Target, an unannotated protein from an Actinomycetota bacterium (the sequence may be one domain of it): MALTSYIGKSSDQALNELQAAGFSVISTYSFSETQLAGEVLSQNPAGGATADKGSKISLVISKGSQFAFIPNLYSIEEAKAVQSLKDLDLKVVVKKIGKKSVKKVTNISPKVGSKIKRGSTVTITVG
Starting binder, a 65-residue minibinder: MSRARLSEEAYERLYEALREAYEEARRRGVSPERFRRVLEERLAEYFGPEAPEHAEAMLASFEAE

Structure prediction before any mutation:
Amino acid sequence: MALTSYIGKSSDQALNELQAAGFSVISTYSFSETQLAGEVLSQNPAGGATADKGSKISLVISKGSQFAFIPNLYSIEEAKAVQSLKDLDLKVVVKKIGKKSVKKVTNISPKVGSKIKRGSTVTITVG
Amino acid sequence: MSRARLSEEAYERLYEALREAYEEARRRGVSPERFRRVLEERLAEYFGPEAPEHAEAMLASFEAE
């Protein structure tokens, strides 16, 4: 039977419809700068190709962007700054200086505005 | 996300990266309306509830060029 193309559609839609049509679906994941997380980026066999019932259909599903930009966290309290970086899927190293009980960000490395990959380490100094 | 804002230099770098993504989206046949949602998702990390206004302005700027 000729396959429907699910490129650009949600992975939930694609999985439900392909399984109902009798196919075995294998999903892998990749970043995309052009499509939302959860959208189908590619399909093999492609839409319009003929495939037999029970055969395997491979989908690549978007994980969203692989990049984040370091936000301006200067003067932000330590806990809030750490959470903001974690929300961007960044690893955080904290250097502490001084004796203040409530510490705020005094330095960020890499510098504010740097484009970095998710999972990268950002070092903040708090004092 | 905390309400931290980008510096002007950081905003320019973000704008350039998103413009490159827009041009690639066009080459792949992603409609402007679908790419607007991508912009909103990306800008929400930095602008929170103001992201839709920023996404609209950026998309208009990209399409004017």
């Amino acid at each position: 039977m000729a396959l429907t193309s699910y490129i650009g559609k949600s992975s939930d839609q694609a999985l439900n419809e392909l399984q109902a049509a009798g196919f075995s679906v294998i999903s892998t994941y990749s970043f995309s700068e052009t499509q939302l997380a959860g959208e189908v980026l590619s399909q093999n066999p492609a839409g319009g190709a003929t495939a037999d019932k029970g055969s395997k259909i491979s989908l690549v599903i978007s994980k969203g962007s692989q990049f984040a930009f370091i936000p301006n966290l200067y003067s932000i309290e330590e806990a809030k700054a750490v959470q903001s970086l974690k929300d961007l899927d960044l690893k955080v190293v904290v250097k502490k200086i001084g004796k203040k009980s409530v510490k705020k960000v005094t330095n960020i490395s890499p510098k504010v505005g740097s484009k970095i990959k998710r999972g990268s380490t950002v070092t903040i100094t708090v004092g | 996300m905390s309400r931290a804002r980008l510096s002007e230099e950081a905003y320019e770098r973000l704008y350039e990266a998103l413009r490159e993504a827009y041009e690639e989206a066009r080459r792949r046949g992603v409609s402007p309306e679908r790419f607007r949602r991508v912009l909103e998702e990306r800008l929400a990390e930095y602008f929170g509830p103001e992201a839709p206004e920023h996404a609209e302005a950026m998309l208009a700027s990209f399409e004017a060029e």

The site on the target combined exposed nonpolar side chains (L36, F69, P71, L88) with charged ones (E39, K111, R118) and with loop backbone. In the starting model, two binder helices covered it. From helix 1, R13, L14 and A17 lay against target F69, A10 met G113, A21 met E33, and E24 and A25 met T34. R13 also sat near K111, which carries the same charge. From helix 2, R34 paired with target E39 and E45 with R118, while R37, V38 and E41 covered L36. R42 hydrogen-bonded to S65 and to the backbone of S32, and Y46 hydrogen-bonded to the backbone of F69 while resting on F69 and L88.

The structures and the changes in binding described here were all computed by a model; none was measured. Each variant was built from the parent, the best design so far, and took its place only if it ranked better.

The first variant carried the replacement R28L, in helix 1. It was predicted to bind far worse, and the parent was kept. R28 had only grazed target T34, and the variant could not be placed reliably on the target, so the contacts do not explain the size of the drop.

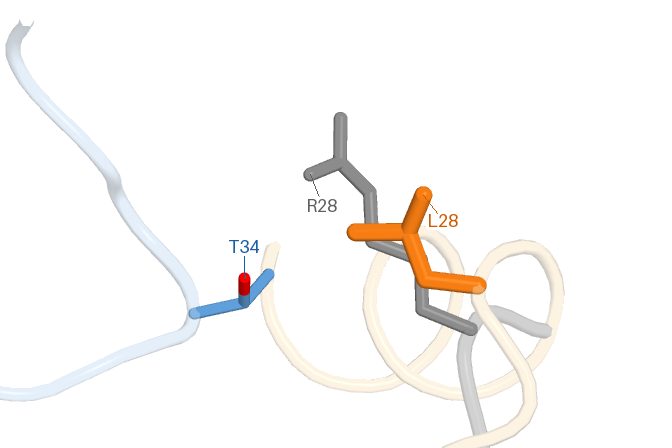
R28L laid onto the parent's pose, near target T34, with the old side chain in gray, the new one in orange and the target in blue. Only one of the repeated predictions is pictured each time, with dashes for its possible hydrogen bonds; some don't hold up in repeat predictions, and the text doesn't count them.

The next variant paired A21E in helix 1 with Y46A in helix 2. It ranked far worse than the parent, which stayed in place. A21 had sat against target E33, where a glutamate would bring like charge. Y46A removed the ring that covered F69 and L88, along with its hydrogen bond. Either change could plausibly have hurt, but the model gave no dependable pose, and the two were not separated.

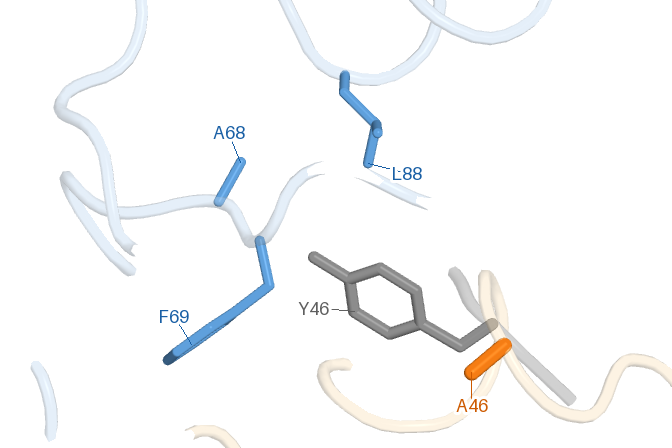
Y46A laid onto the parent's pose, beside target A68, F69 and L88.

L14E and R42Q were then combined, and the pair was a far poorer predicted binder; neither was carried forward. L14 had rested on the aromatic F69, a poor partner for a charged glutamate. R42 had hydrogen-bonded to S65 and to the backbone of S32, and glutamine is shorter and uncharged. With no trustworthy pose, the loss could not be divided between them.

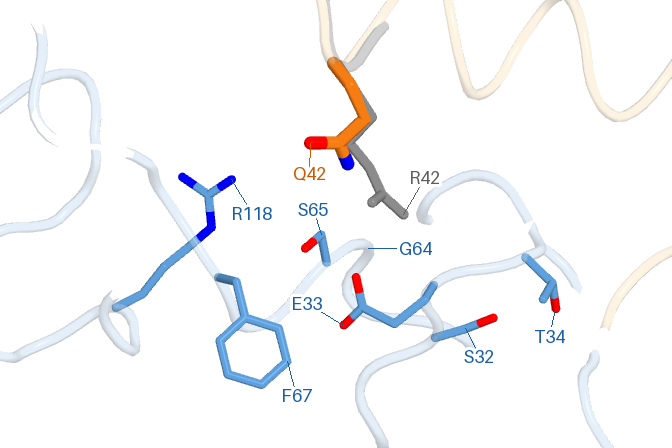
R42Q laid onto the parent's pose, among target S32, E33, T34, G64, S65, F67 and R118.

A10D and R28P, both in helix 1, came together in the following variant. It was predicted to bind far worse, so the parent was unchanged. A10 had fitted against G113, where aspartate is larger and charged. Proline commonly disrupts helices, which may have mattered at R28. Again the model found no convincing placement, and the shares of the two remained unknown.

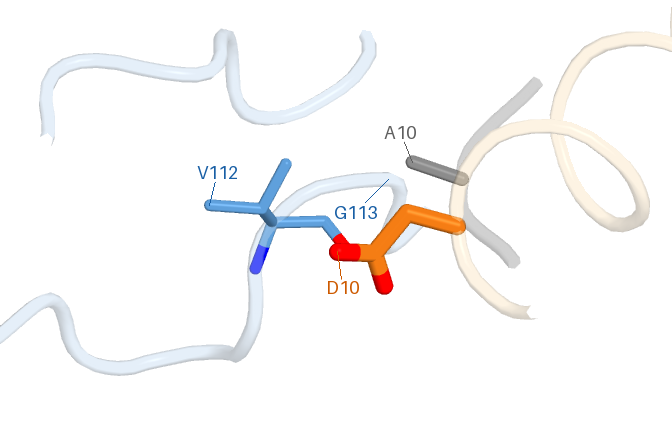
A10D beside target V112 and G113.

Next came E41G, in helix 2, with F62L, in helix 3. The variant ranked worse, and the parent remained. E41 had covered target L36, and glycine, having no side chain, left that contact empty. F62 touched nothing on the target before or after replacement. The lost cover over L36 may have contributed, though F62L was not tested alone.

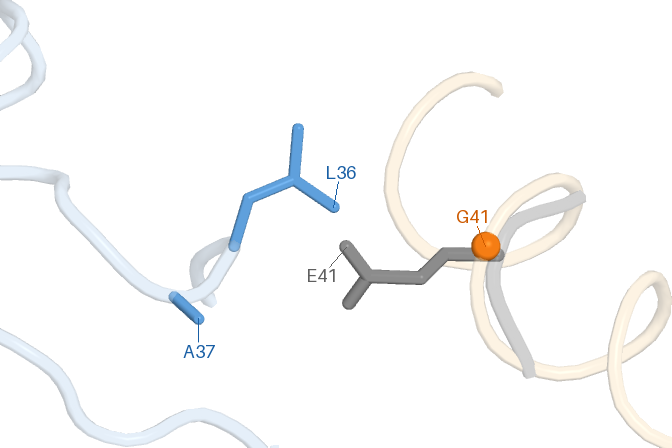
E41G near target L36 and A37.

E45L was made alone, in helix 2. It was a poorer predicted binder than the parent, which was retained. E45 had touched L88 and formed a salt bridge with target R118. L45 still covered L88 and added D87, and Y46 gained P71, but the salt bridge was gone, as was the contact of R37 with L36. The likely reading is that the extra nonpolar contact did not repay the lost charge pairing.

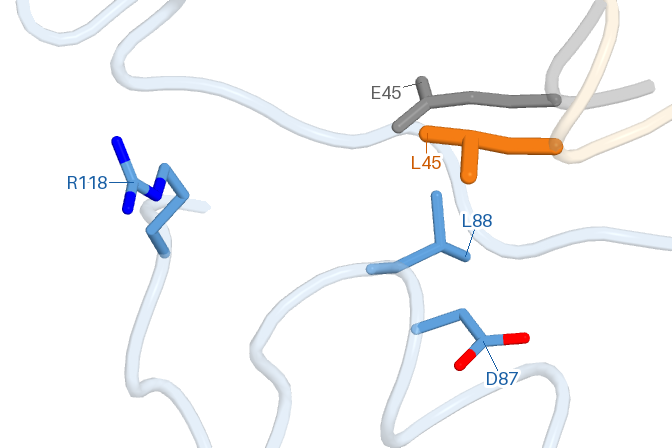
E45L beside target D87, L88 and R118.

M1V, at the start of the chain, accompanied R13L in helix 1. Together they ranked worse, and neither was kept. Residue 1 met nothing on the target in either form. R13 had lain on F69 close to the like-charged K111; leucine removed that clash but also lost F69, and A17 let go of F69 as well. Relief from the repulsion was apparently not enough by itself.

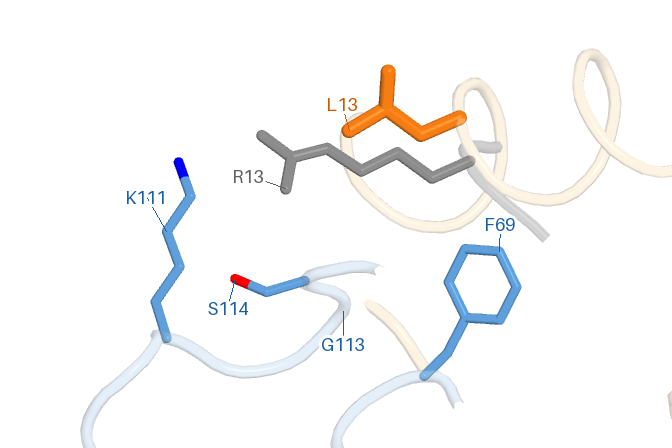
R13L near target F69, K111, G113 and S114.

E23R in helix 1 and V38L in helix 2 were tried together. The variant was predicted to bind far worse, and the parent stood. E23 had no steady contact with the target, whereas V38 had nestled against T34, Q35 and L36. Leucine is larger than valine and may have crowded that spot, but no reliable pose was obtained and E23R may have contributed.

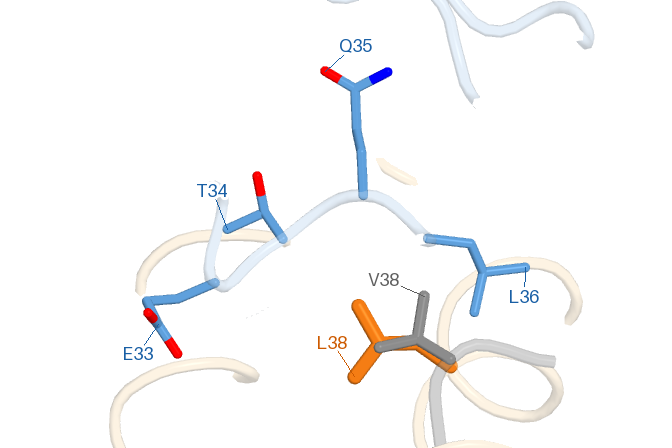
V38L laid against target E33, T34, Q35 and L36.

A25G in helix 1 was joined with E41Y in helix 2. This variant ranked level with the parent, which was kept. G25 only skimmed target T34, where A25 had made fuller contact. Y41 still covered L36, although R37 no longer did. Tyrosine, large but with a polar hydroxyl, seemed to be accepted at 41, unless one replacement masked the effect of the other.

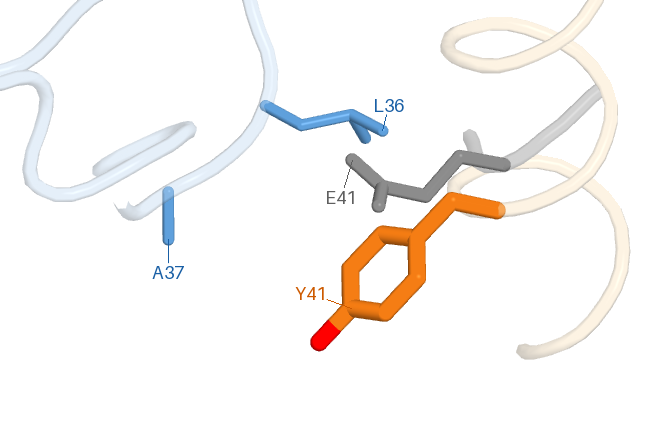
E41Y beside target L36 and A37.

R13N and L14M changed two neighbors in helix 1. The variant was predicted to bind better, and it became the new parent with both replacements. N13 kept contact with F69, no longer placed a positive charge near K111, and gained a hydrogen bond to the backbone of G113. M14 remained on F69, as L14 had. The changes at 13 offer the clearer explanation, but the two were not tested apart.

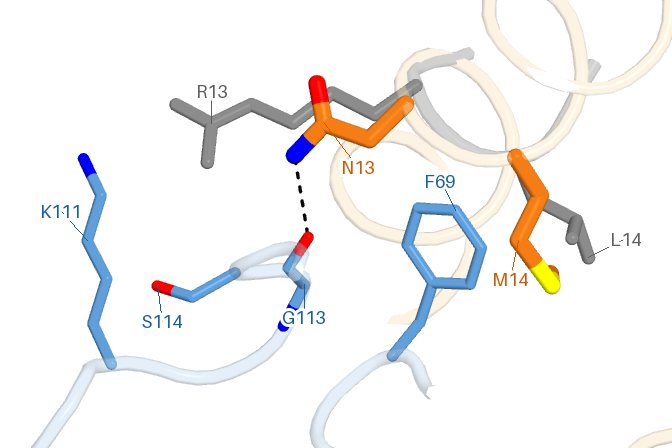
R13N and L14M near target F69, K111, G113 and S114.

On this parent, A10I was combined with F35M in helix 2. The result ranked worse, and the parent was left as it was. I10 reached P71, N72, V112 and G113, far more than A10 had touched, and R28 gained a hydrogen bond to T34. M35 kept only a light touch on target E33, losing the one on T34. The contacts therefore do not account for the decline; the bulk of isoleucine may have carried a cost they do not show.

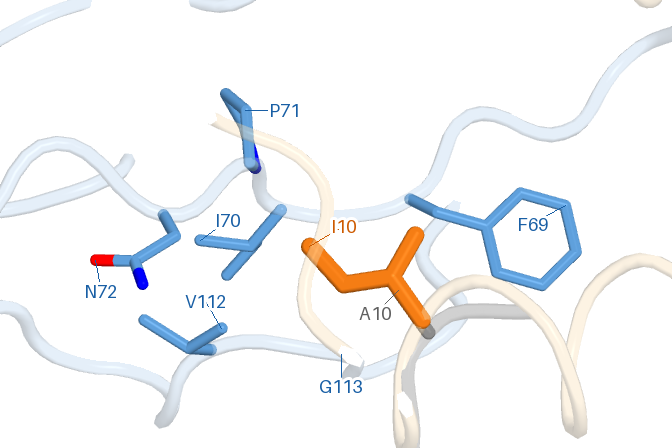
A10I among target F69, I70, P71, N72, V112 and G113.

N13L and M14W then altered the same pair of neighbors. The variant was a far poorer predicted binder, and the parent kept N13 and M14. L13 merely brushed F69 and G113 and could not keep the hydrogen bond to the G113 backbone, since its side chain is nonpolar. W14 still lay on F69. The lost polar contact fits the drop, but tryptophan's size may also have played a part.

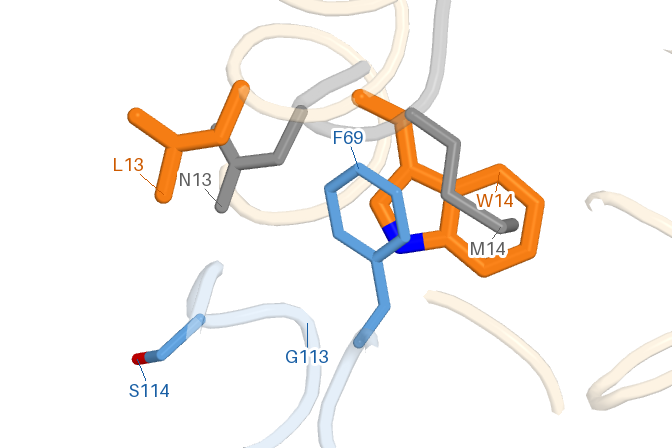
N13L and M14W near target F69, G113 and S114.

L6Y, close to the start of the chain, was paired with A25L in helix 1. The pair ranked far worse and was not adopted. L6 had lightly touched target N72, and A25 had sat on T34. Both new side chains are bulkier, which may have strained the fit, but the model yielded no dependable pose to show where.

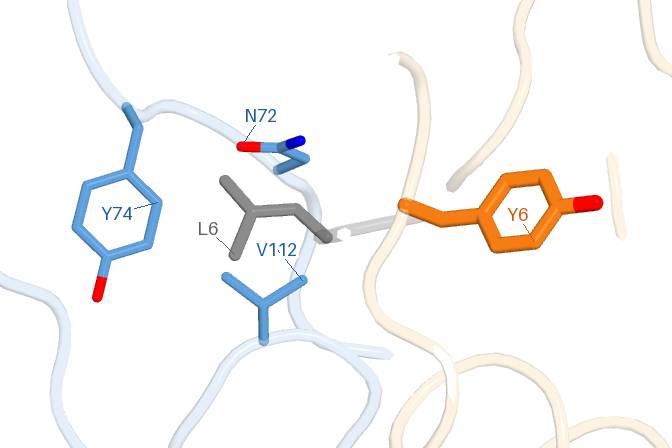
L6Y near target N72, Y74 and V112.

M14W came back, this time with E45L. The variant was predicted to bind far worse, and the parent was unchanged. L45 again covered D87 and L88 without the salt bridge to R118. W14 stayed on F69, while N13 lost both F69 and its hydrogen bond to G113, and A21 lost target E33. A10 gained V112. E45L had already ranked worse alone; the larger drop here suggests that tryptophan added harm, perhaps by displacing its neighbors.

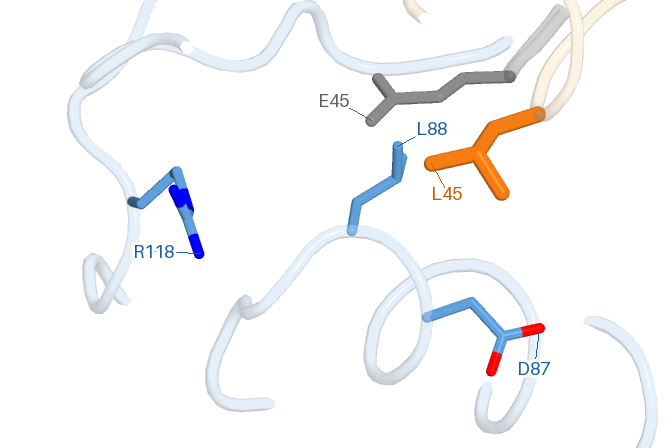
E45L, here combined with M14W, beside target D87, L88 and R118.

R34L was a single replacement in helix 2. It ranked worse than the parent, which was retained. R34 had formed a salt bridge with target E39, and L34 hardly met that residue. Leucine cannot pair with a negative charge, which probably explains the loss.

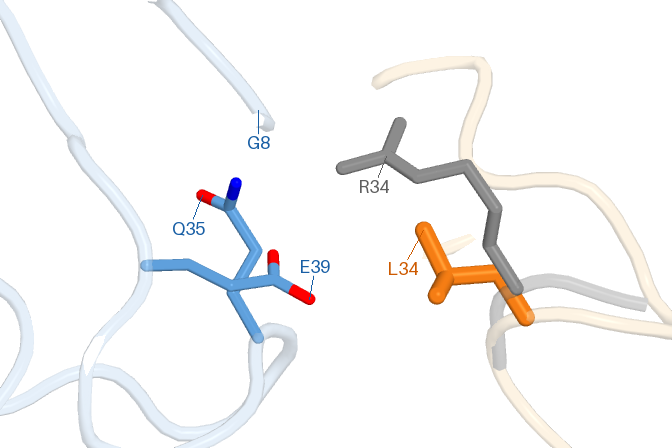
R34L near target G8, Q35 and E39.

A4L, also made alone, lay in the loop before helix 1. It was predicted to bind far better, and it became the parent. A4 had made no steady contact with the target; L4 settled on P71, one nonpolar side chain against another. Its neighbor R5 now rested on N72 and hydrogen-bonded to the backbones of N72 and Y74. The new contacts on this edge of the site likely account for the gain.

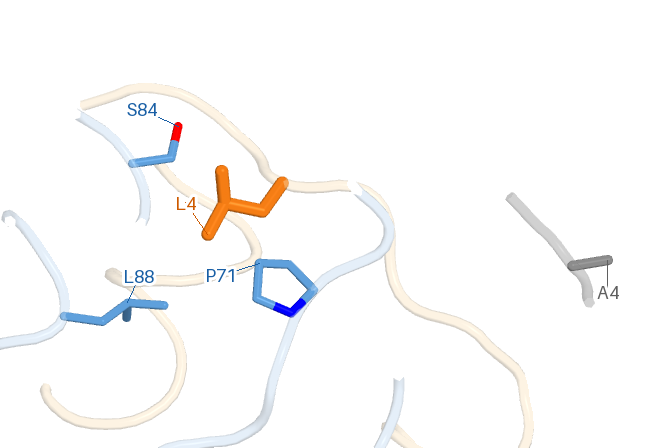
A4L near target P71, S84 and L88, with the old binder laid onto the new pose.

E41I replaced the helix 2 glutamate in this parent. The variant ranked far worse, and the parent kept E41. I41 still covered L36 but lost the hydrogen bond E41 had made to the backbone of A37. R42 exchanged its hydrogen bond to the S32 backbone for a salt bridge with target E33, R5 lost its side-chain hydrogen bond to N72, and A10 lost G113. Isoleucine cannot supply the polar contact, though so large a drop may also reflect these wider shifts.

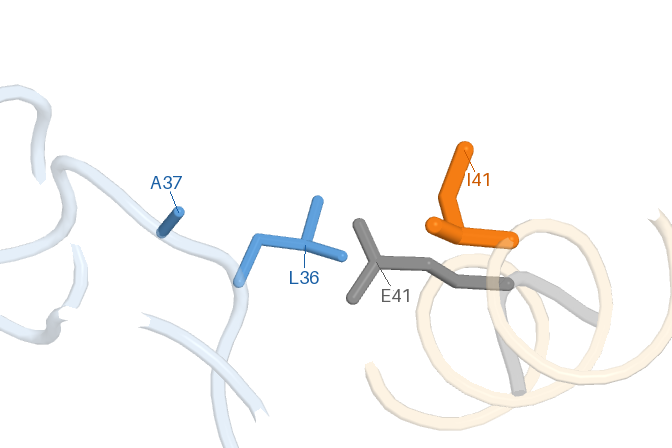
E41I beside target L36 and A37.

The best design overall was therefore the parent carrying R13N, L14M and A4L, which ranked far better than the start.

Final binder: MSRLRLSEEAYENMYEALREAYEEARRRGVSPERFRRVLEERLAEYFGPEAPEHAEAMLASFEAE

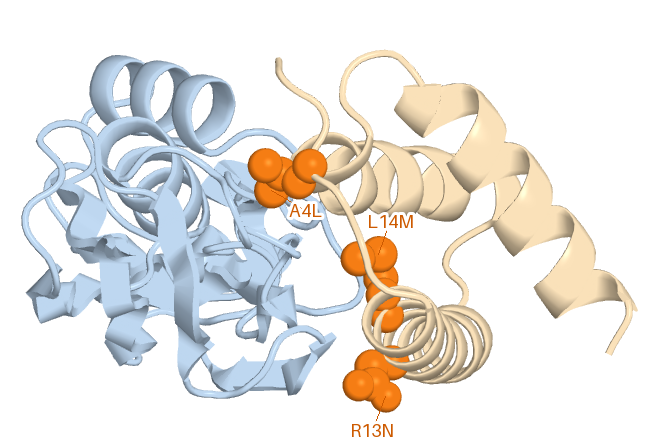
The final complex, with the target in pale blue, the binder in pale orange, and the replaced side chains L4, N13 and M14 as orange spheres.

In its confidently modelled interface, E9 also formed a salt bridge with target K111.

For this target, the predictions favor a nonpolar side chain at position 4 to cover P71, with R5 beside it reaching the loop backbone at N72 and Y74. Position 13 appears to want a small polar residue that can bond to the G113 backbone; leucine fared badly there twice, each time alongside another change. Position 14 suits methionine on F69, while tryptophan appeared only in variants that ranked far worse. Charge pairing matters in helix 2: R34 with E39 and E45 with R118 each lost ground when replaced by leucine alone. Position 41 favors a side chain that covers L36 and keeps a polar group, since glutamate and probably tyrosine were tolerated but isoleucine was not. R28 is best left alone, for reasons the contacts do not reveal. More tentatively, because the tests were paired, Y46, R42 and V38 look worth keeping, as do small residues at 10, 21 and 25. What the predictions advise against is trading a polar or charged partner for nonpolar bulk, even when the bulk gains contacts.